A lysine on a short loop, flanked by another lysine and a histidine, marked the site on the human lipid transfer protein STARD7 where an antibody Fv was modelled. No experiment lay behind this series: all structures and effects on binding were computed predictions.

Target sequence: FQSSGVQHHPPEPKAQTEGNEDSEGKEQRWEMVMDKKHFKLWRRPITGTHLYQYRVFGTYTDVTPRQFFNVQLDTEYRKKWDALVIKLEVIERDVVSGSEVLHWVTHFPYPMYSRDYVYVRRYSVDQENNMMVLVSRAVEHPSVPESPEFVRVRSYESQMVIRPHKSFDENGFDYLLTYSDNPQTVFPRYCVSWMVSSGMPDFLEKLHMATLKAKN

Starting antibody: VH: QVQLQESGPGLVKPSETLSLTCTVSGGSISFYYWTWIRQPPGKGLEWIGYIYYENKTRYNPSLKSRATISVDTSKNQFSLKLSSVTAADTAVYYCAREGYVVDFMYFDSWGQGTLVTVSS VL: AIQMTQSPSSLSASVGDRVTITCRASQDIFNWLSWYQQKPGKAPKLLIYMASSLQSGVPSRFAGRGSGTDFTLTISSLQPEDFATYYCLQDNIHPDTFGQGTKVEIK

Predicted starting complex, target first:
């Protein structure tokens, strides 16, 4: 009969109070801005700014969770399928923790300047909790000073959790992506509308295509 | 060239189940949204629902309690069942393909349509 | 569900006329809108996707514009084969919804 729908339901984001209350103490709410065939997209304001935190819930039934996980980790392959990437290099790897620091330089649509990111990432396969996790956060690194050619993004966080429908090596999974990006420094307003209309949907679609192609 | 063709009874009695099949030729049934759309005579188009790949389905909320879409990959076919029909379900029923692959977010191939009349 | 309102419901025009049809969404759908042409007894045919992109094989006299909630389809010089009913479709928010249609008739 009815199995628990929690693992197979698209999770509605719940109002979360950590850093998301307005100046009057009111809890910020998630607003659904897209309900597409492969994914749903919500956003909520970041308190004290005009920027948003984003959450994506997506489902694929034609690729495996391991394929999807591995495609995101493969920086050389990313440069082949993502035409916006100017540079993507591993700067440093901490053997003890397994953390990596990357330098990522990417085009933004005219008239926005290209942006660069310095971020640490970690990733793991959690067999006990039946999930794969990718986490990234902006950091500073002395080997990668700011360049006048690019706008340095200083506030960037990303978390993706992937849960298989069956196993990590069989087709079918859900994922939940939580993402915030403050490309602010000088001109933060360029990204807000573009992220919803083009940036996020295009990235997710190209990632799916790249995963399909890597399967062969 | 992908081609779609609807088949099924043209007349269904009230309270019975409408059942249609769409046969796909000239391409794989994978990687697309296989969709049913209907049009009552002299009226506009109404989206019913789709099946993607093996078993991912979504339905128009107005029809969700009565509609079931399924696929038979061995025959390269997908089907619509609509239960408890009334005269309001009389329409031309189209099957269609909607692409997800990059650059295709629209219905790029349609069947010819088949009129189903609900009448005693 | 998102309501898509087309105007006008019908219009009469002559060959060579410039024709404009509008489509309004009840909420923001960004650029996730397409336009279809349907002739009597035939299935709809795609003209424009993503608000302004012309489908392959569609004559350049067809142009789509707009974003957000307000969209237009323009035929710059109406031809005999363009007399048909035109529909917009949004696919930003489930369920997909069509406009009610605009019939373009010979004057």
């Amino acid at each position: 009969f009815q199995s628990s729908g929690v693992q197979h339901h698209p999770p509605e984001p719940k109002a979360q109070t950590e850093g998301n209350e307005d100046s009057e103490g009111k809890e910020q709410r998630w607003e659904m801005v897209m309900d597409k065939k492969h994914f749903k997209l919500w956003r909520r304001p970041i308190t004290g700014t005009h920027l948003y935190q984003y959450r994506v819930f997506g489902t694929y039934t034609d690729v495996t969770p391991r394929q999807f996980f591995n495609v995101q980790l493969d920086t050389e392959y990313r440069k082949k399928w993502d035409a916006l990437v100017i540079k993507l290099e591993v700067i440093e790897r901490d053997v003890v923790s397994g953390s990596e620091v990357l330098h990522w330089v990417t085009h933004f649509p005219y008239p926005m300047y290209s942006r660069d990111y310095v971020y640490v990432r970690r990733y793991s396969v959690d067999q006990e909790n039946n999930m794969m996790v990718l986490v990234s956060r902006a950091v500073e690194h002395p080997s990668v000073p700011e360049s006048p050619e690019f706008v340095r993004v200083r506030s960037y966080e990303s978390q993706m959790v992937i849960r298989p429908h069956k196993s990590f090596d069989e087709n079918g999974f859900d994922y939940l992506l939580t993402y915030s990006d403050n490309p602010q420094t000088v001109f933060p307003r360029y990204c807000v509308s573009w992220m919803v209309s083009s940036g996020m949907p295009d990235f997710l679609e190209k990632l799916h295509m790249a995963t399909l192609k890597a399967k062969n | 060239q992908v081609q779609l063709q609807e088949s099924g009874p043209g007349l269904v009695k009230p309270s019975e189940t409408l059942s249609l099949t769409c046969t796909v030729s000239g391409g794989s049934i994978s990687f697309y949204y296989w969709t049913w759309i209907r049009q009552p005579p002299g009226k506009g188009l109404e989206w019913i629902g789709y099946i993607y790949y093996e078993n991912k389905t979504r339905y128009n909320p107005s029809l969700k309690s009565r509609a079931t879409i399924s696929v038979d990959t061995s025959k390269n076919q997908f089907s619509l069942k609509l239960s408890s029909v009334t005269a309001a379900d009389t329409a031309v029923y189209y099957c269609a393909r909607e692409g997800y692959v990059v650059d295709f977010m629209y219905f790029d191939s349609w069947g010819q349509g088949t009129l189903v009349t609900v009448s005693s | 569900a998102i309501q898509m309102t087309q105007s006008p419901s019908s219009l009469s025009a002559s060959v060579g006329d410039r024709v404009t049809i509008t489509c309004r969404a009840s909420q923001d759908i960004f650029n996730w809108l397409s336009w279809y042409q349907q002739k009597p007894g035939k299935a709809p045919k795609l003209l424009i996707y993503m608000a302004s992109s012309l489908q392959s094989g569609v004559p350049s006299r067809f142009a789509g514009r707009g974003s957000g909630t307000d969209f237009t389809l323009t035929i710059s010089s109406l031809q005999p084969e363009d007399f048909a009913t035109y529909y917009c479709l949004q696919d930003n928010i489930h369920p997909d919804t069509f406009g009610q249609g605009t019939k373009v008739e010979i004057k």

H: and L: denote the antibody's heavy and light chains, and unprefixed residues belong to the target. Numbering runs sequentially along each chain.

In the starting model, that lysine, Lys37, lay against H:Tyr33 and H:Tyr50 and formed salt bridges with H:Glu98 and L:Asp96. CDR-L3 ran along the strand from Val33 to Lys36, while CDR-H3 met the helix bearing Glu205, His208 and Met209. Each trial mutated the parent sequence, meaning the best design so far, and was compared with it.

## Trial 1: H:Tyr50 and L:His94

H:p.Tyr50Leu + L:p.His94Tyr replaced a tyrosine beside Lys37 and a histidine that rested on Asp35 and shared a main-chain hydrogen bond with it. The pair ranked far worse. No reliable binding pose emerged, and neither mutation could be blamed individually.

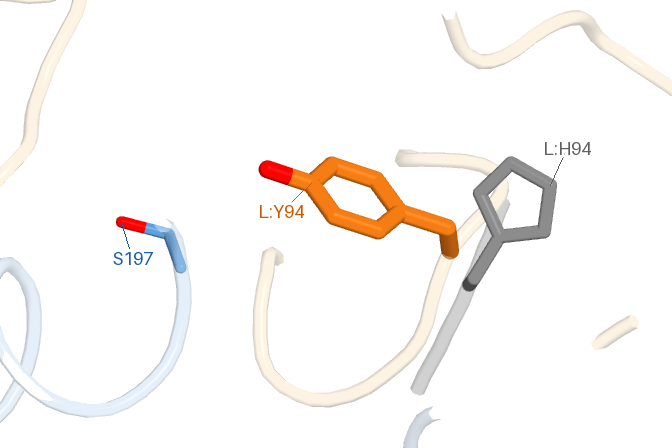
L:p.His94Tyr is shown near Ser197, with the parent overlaid on the new pose, the old side chain gray, the new one orange and the target residue blue. Only one of the repeated predictions is pictured each time, with dashes for its possible hydrogen bonds; the text goes by what most predictions agree on, which may be fewer bonds.

## Trial 2: H:Val102

H:p.Val102His changed a CDR-H3 valine that touched Glu205 and Met209 and hydrogen-bonded to Glu205 through its backbone. Predicted affinity increased, and the variant became the parent sequence. Histidine kept only the backbone bond, and H:Tyr100 lost its packing against His208, so the contacts did not explain the gain.

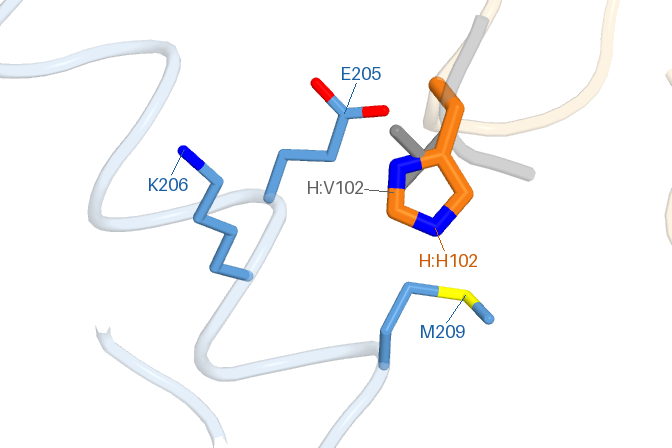
H:p.Val102His is shown with Glu205, Lys206 and Met209.

## Trial 3: H:Val101

Next door, H:p.Val101Gln replaced a valine lying against Glu205. The mutation was predicted to be severely damaging. The antibody could not be placed with confidence, but a flexible, polar amide may have been poorly suited to this helix face.

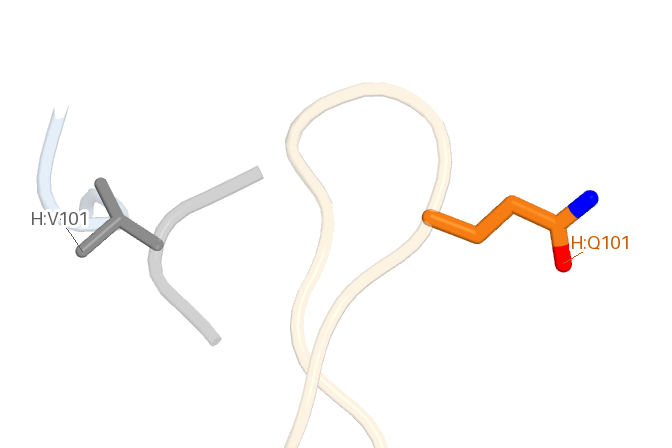
H:p.Val101Gln is shown with the parent overlaid on the new pose and no target residue near enough to draw.

## Trial 4: L:Trp32

L:p.Trp32Asp removed the CDR-L1 indole that spanned Met34, Lys36, Ser197 and Pro201. Predicted affinity decreased sharply, and the pose became uncertain. A short carboxylate probably could not cover the surface between strand and helix, and would have been costly to bury.

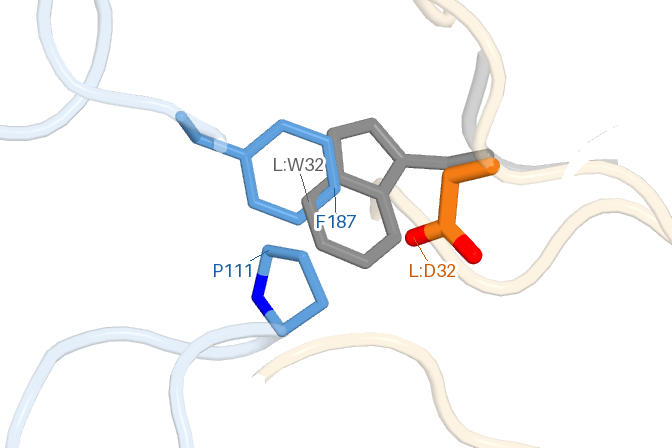
L:p.Trp32Asp is shown with Pro111 and Phe187, the parent overlaid on the new pose.

## Trial 5: L:Asp96

L:p.Asp96Glu added one methylene to the CDR-L3 acid paired with Lys37. It ranked far worse and gave no trustworthy pose. Since the charge was unchanged, the likelier problem was fitting a longer side chain into this position.

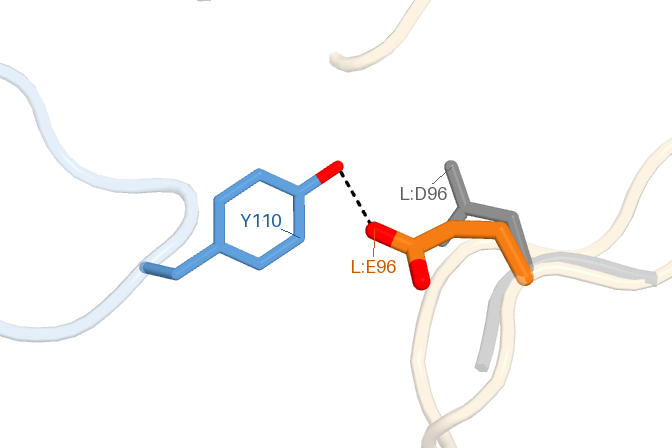
L:p.Asp96Glu is shown with Tyr110, the parent overlaid on the new pose.

## Trial 6: H:Val101

H:p.Val101Phe put an aromatic ring in place of the valine touching Glu205. This was predicted to be advantageous and was carried forward. The ring lay across His208, Met209 and Leu212, while H:Tyr100 gained packing against His38 and Glu205 and a hydrogen bond to His208. Taken with the glutamine result, this suggested a largely nonpolar patch that rewarded a bigger hydrophobic group.

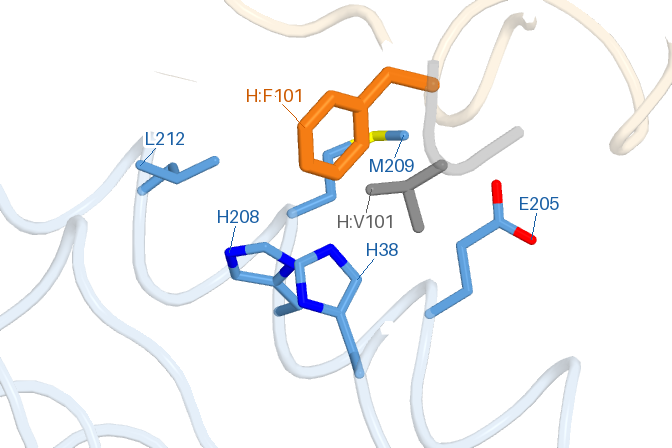
H:p.Val101Phe is shown with His38, Glu205, His208, Met209 and Leu212.

## Trial 7: H:Lys56 and H:Tyr100

H:p.Lys56Met + H:p.Tyr100Asn changed a CDR-H2 lysine that grazed Lys37 and Thr61, and the tyrosine contacting His38, Glu205 and His208. Predicted affinity was essentially unchanged, so the parent sequence stayed. Methionine settled against His38, whereas asparagine made no lasting target contact. New packing of H:His102 against Met209 and H:Phe104 against Glu205 may have helped offset the missing ring.

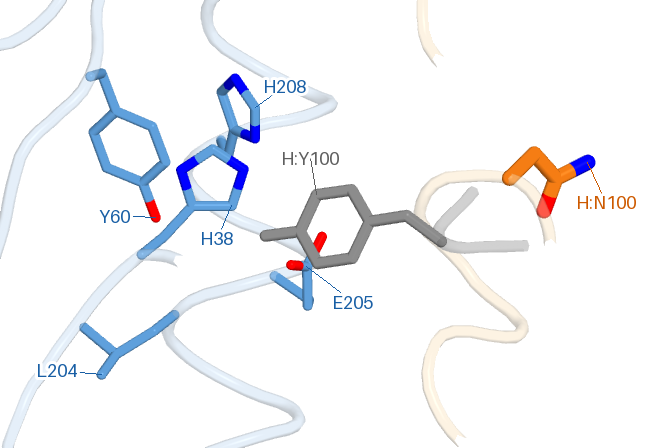
H:p.Tyr100Asn is shown with His38, Tyr60, Leu204, Glu205 and His208.

## Trial 8: H:Tyr53 and H:Lys56

H:p.Tyr53Asn + H:p.Lys56Met replaced a CDR-H2 tyrosine resting on Asp62, along with the same lightly engaged lysine. The pair ranked about level with the parent sequence and was not retained. Methionine again met His38, and asparagine only skimmed Thr61 and Asp62. Gains and losses perhaps cancelled: H:Asn55 acquired a hydrogen bond to Thr61, for example, while H:Tyr33 stopped packing against His38.

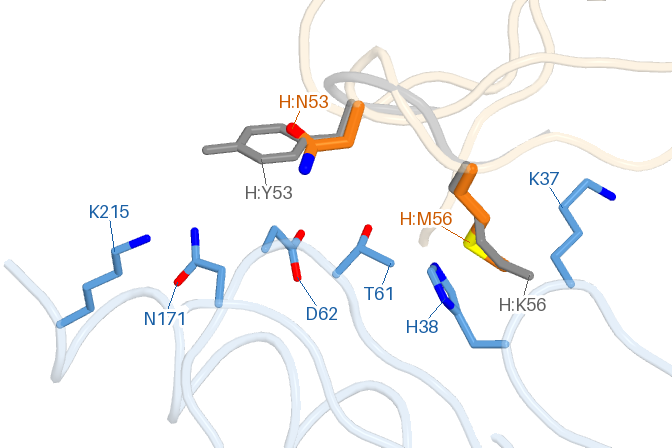
H:p.Tyr53Asn + H:p.Lys56Met is shown with residues including Lys37, His38, Thr61 and Asp62.

## Trial 9: H:Phe31 and H:Lys56

H:p.Phe31Arg + H:p.Lys56Glu replaced the CDR-H1 phenylalanine on Leu212 and reversed the charge near Lys37 and Thr61. The variant ranked better and became the parent sequence. Arginine kept the Leu212 contact and formed a salt bridge with Asp62, while glutamate hydrogen-bonded to His38 and Thr61. Better polar complementarity was a plausible cause, though neither mutation was tested alone. The bridge from L:Asp96 to Lys37 disappeared, suggesting that losing it could not by itself explain trial 5.

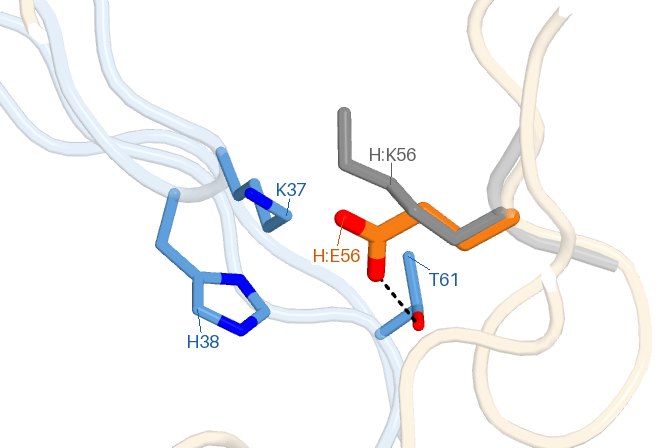
H:p.Lys56Glu is shown with Lys37, His38 and Thr61.

## Trial 10: H:Tyr100

H:p.Tyr100Lys exchanged the ring that sat among His38, Glu205 and His208 and hydrogen-bonded to the last of these. It was predicted to be tolerated, without benefit, and was not kept. Lysine found no stable target partner, while H:Tyr53 gained a hydrogen bond to Asn171. As in trial 7, the tyrosine seemed less important than its contacts implied.

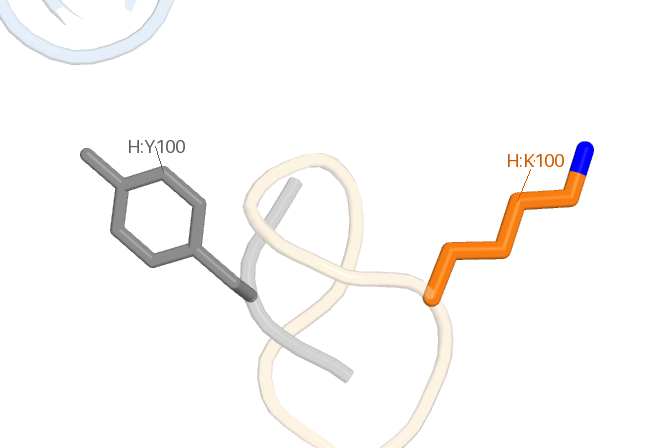
H:p.Tyr100Lys is shown with the parent overlaid on the new pose and no target residue within drawing range.

## Trial 11: L:Met50

L:p.Met50Gln altered a CDR-L2 methionine that only brushed Ser197. The ranking hardly moved, and the parent sequence stood. Glutamine held no persistent contact with the target, so presumably little was either lost or gained.

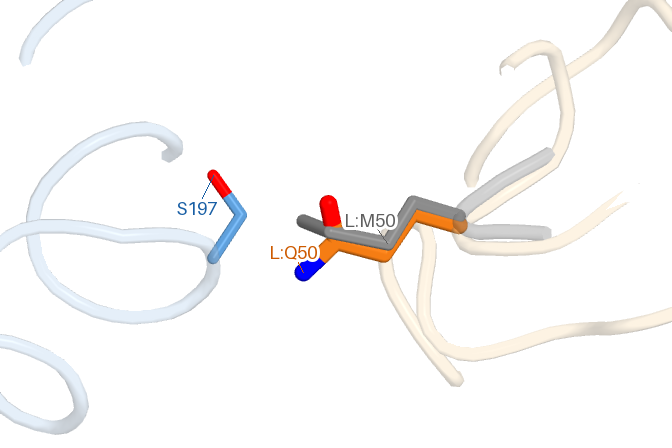
L:p.Met50Gln is shown with Ser197.

## Trial 12: L:Met50

L:p.Met50Lys placed a positive charge at the same marginal contact with Ser197. Predicted affinity increased slightly, and the mutation was kept. Lysine hydrogen-bonded to the Ser197 backbone, L:Asn31 and L:Trp32 closed against that serine, and L:Trp32 gained a hydrogen bond to the Val196 backbone. The longer donor may have reached a carbonyl that glutamine could not.

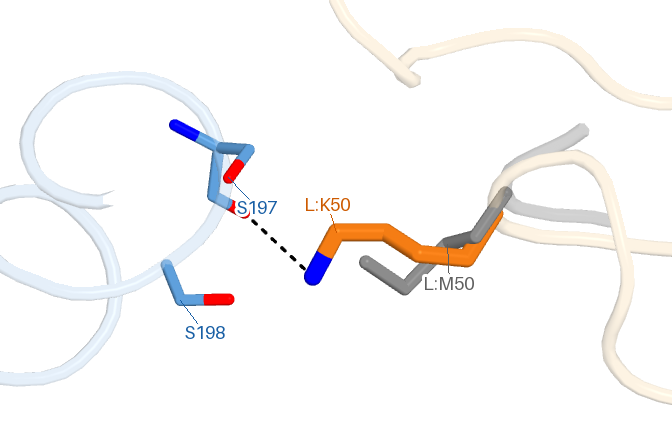
L:p.Met50Lys is shown with Ser197 and Ser198.

## Trial 13: H:Tyr53 and H:Glu56

H:p.Tyr53Gln + H:p.Glu56Tyr changed the tyrosine lying over Thr61 and Asp62 and the glutamate bonded to His38 and Thr61. The combination was predicted to be neutral and was not adopted. Glutamine still touched Asp62, and the new tyrosine covered His38, Thr59 and Thr61 while hydrogen-bonding to the Lys37 backbone. One set of contacts had apparently been traded for a comparable one.

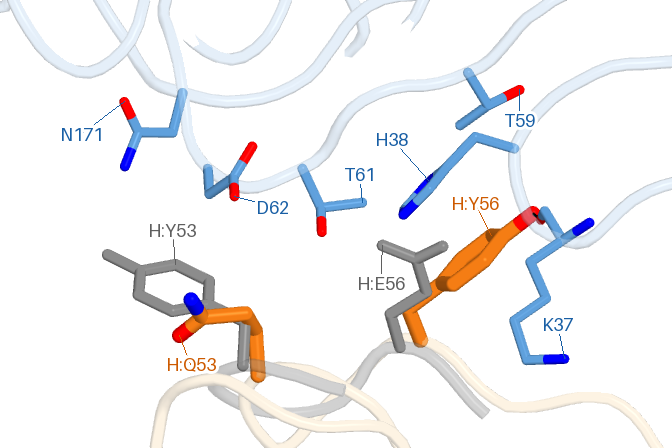
H:p.Tyr53Gln + H:p.Glu56Tyr is shown with Lys37, His38, Thr59, Thr61, Asp62 and Asn171.

## Trial 14: L:Trp32

L:p.Trp32Thr substituted a small, uncharged residue for the tryptophan that contacted Met34, Lys36, Ser197, Pro201 and the Val196 backbone. It ranked worse and was dropped. Threonine scarcely reached Met34 and Lys36, and both L:Asn31 and L:Lys50 lost their contacts with Ser197. Together with the aspartate result, this pointed to a need for the broad indole, which may also have supported its neighbours.

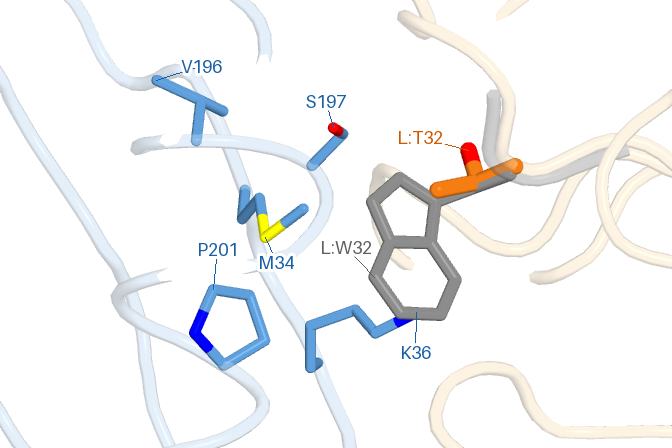
L:p.Trp32Thr is shown with Met34, Lys36, Val196, Ser197 and Pro201.

## Trial 15: H:Tyr53 and H:Glu56

H:p.Tyr53Asn + H:p.Glu56Tyr put a shorter amide in place of the ring on Thr61 and Asp62, and again replaced the glutamate bonded to His38 and Thr61. Predicted affinity stayed about the same, leaving the parent sequence in place. Tyrosine once more met His38, Thr61 and the Lys37 backbone, while asparagine made only glancing contact. A new hydrogen bond from H:Asn55 to Thr61 may have helped compensate.

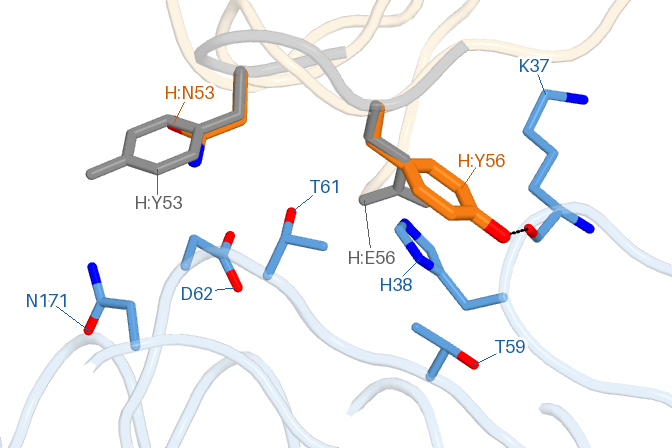
H:p.Tyr53Asn + H:p.Glu56Tyr is shown with Lys37, His38, Thr59, Thr61, Asp62 and Asn171.

## The resulting design

The best design was that of trial 12, carrying H:p.Phe31Arg + H:p.Lys56Glu + H:p.Val101Phe + H:p.Val102His + L:p.Met50Lys. It ranked far better than the start, and its interface was predicted with confidence.

Final antibody: VH: QVQLQESGPGLVKPSETLSLTCTVSGGSISRYYWTWIRQPPGKGLEWIGYIYYENETRYNPSLKSRATISVDTSKNQFSLKLSSVTAADTAVYYCAREGYFHDFMYFDSWGQGTLVTVSS VL: AIQMTQSPSSLSASVGDRVTITCRASQDIFNWLSWYQQKPGKAPKLLIYKASSLQSGVPSRFAGRGSGTDFTLTISSLQPEDFATYYCLQDNIHPDTFGQGTKVEIK

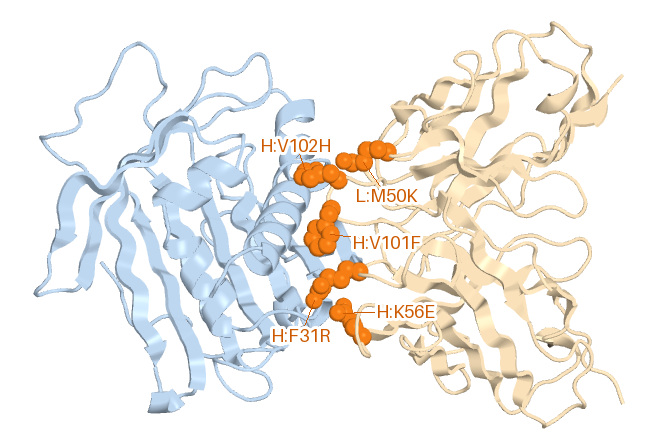
The whole final complex is shown with STARD7 pale blue, the antibody pale orange and the side chains that differ from the start as orange spheres.

The predictions favored large aromatic side chains in two places: tryptophan at L:32, between the Met34 strand and Pro201, and phenylalanine at H:101, over His208, Met209 and Leu212. Around them, they preferred arginine at H:31 together with glutamate at H:56, facing Asp62, Thr61 and His38. Histidine ranked above valine at H:102 for no evident structural reason, and lysine at L:50 added a little. H:100 accepted other side chains, as did H:53 and H:56 when mutated together.

The best model also retained H:Tyr33, H:Tyr50 and H:Glu98 around Lys37, the salt bridge from L:Asp91 to Lys36, and the main-chain pairing of CDR-L3 with Asp35, although none was tested in isolation. The predictions argued against a small residue at L:32, glutamine at H:101, leucine at H:50 combined with tyrosine at L:94, and even the modest lengthening of L:Asp96 to glutamate.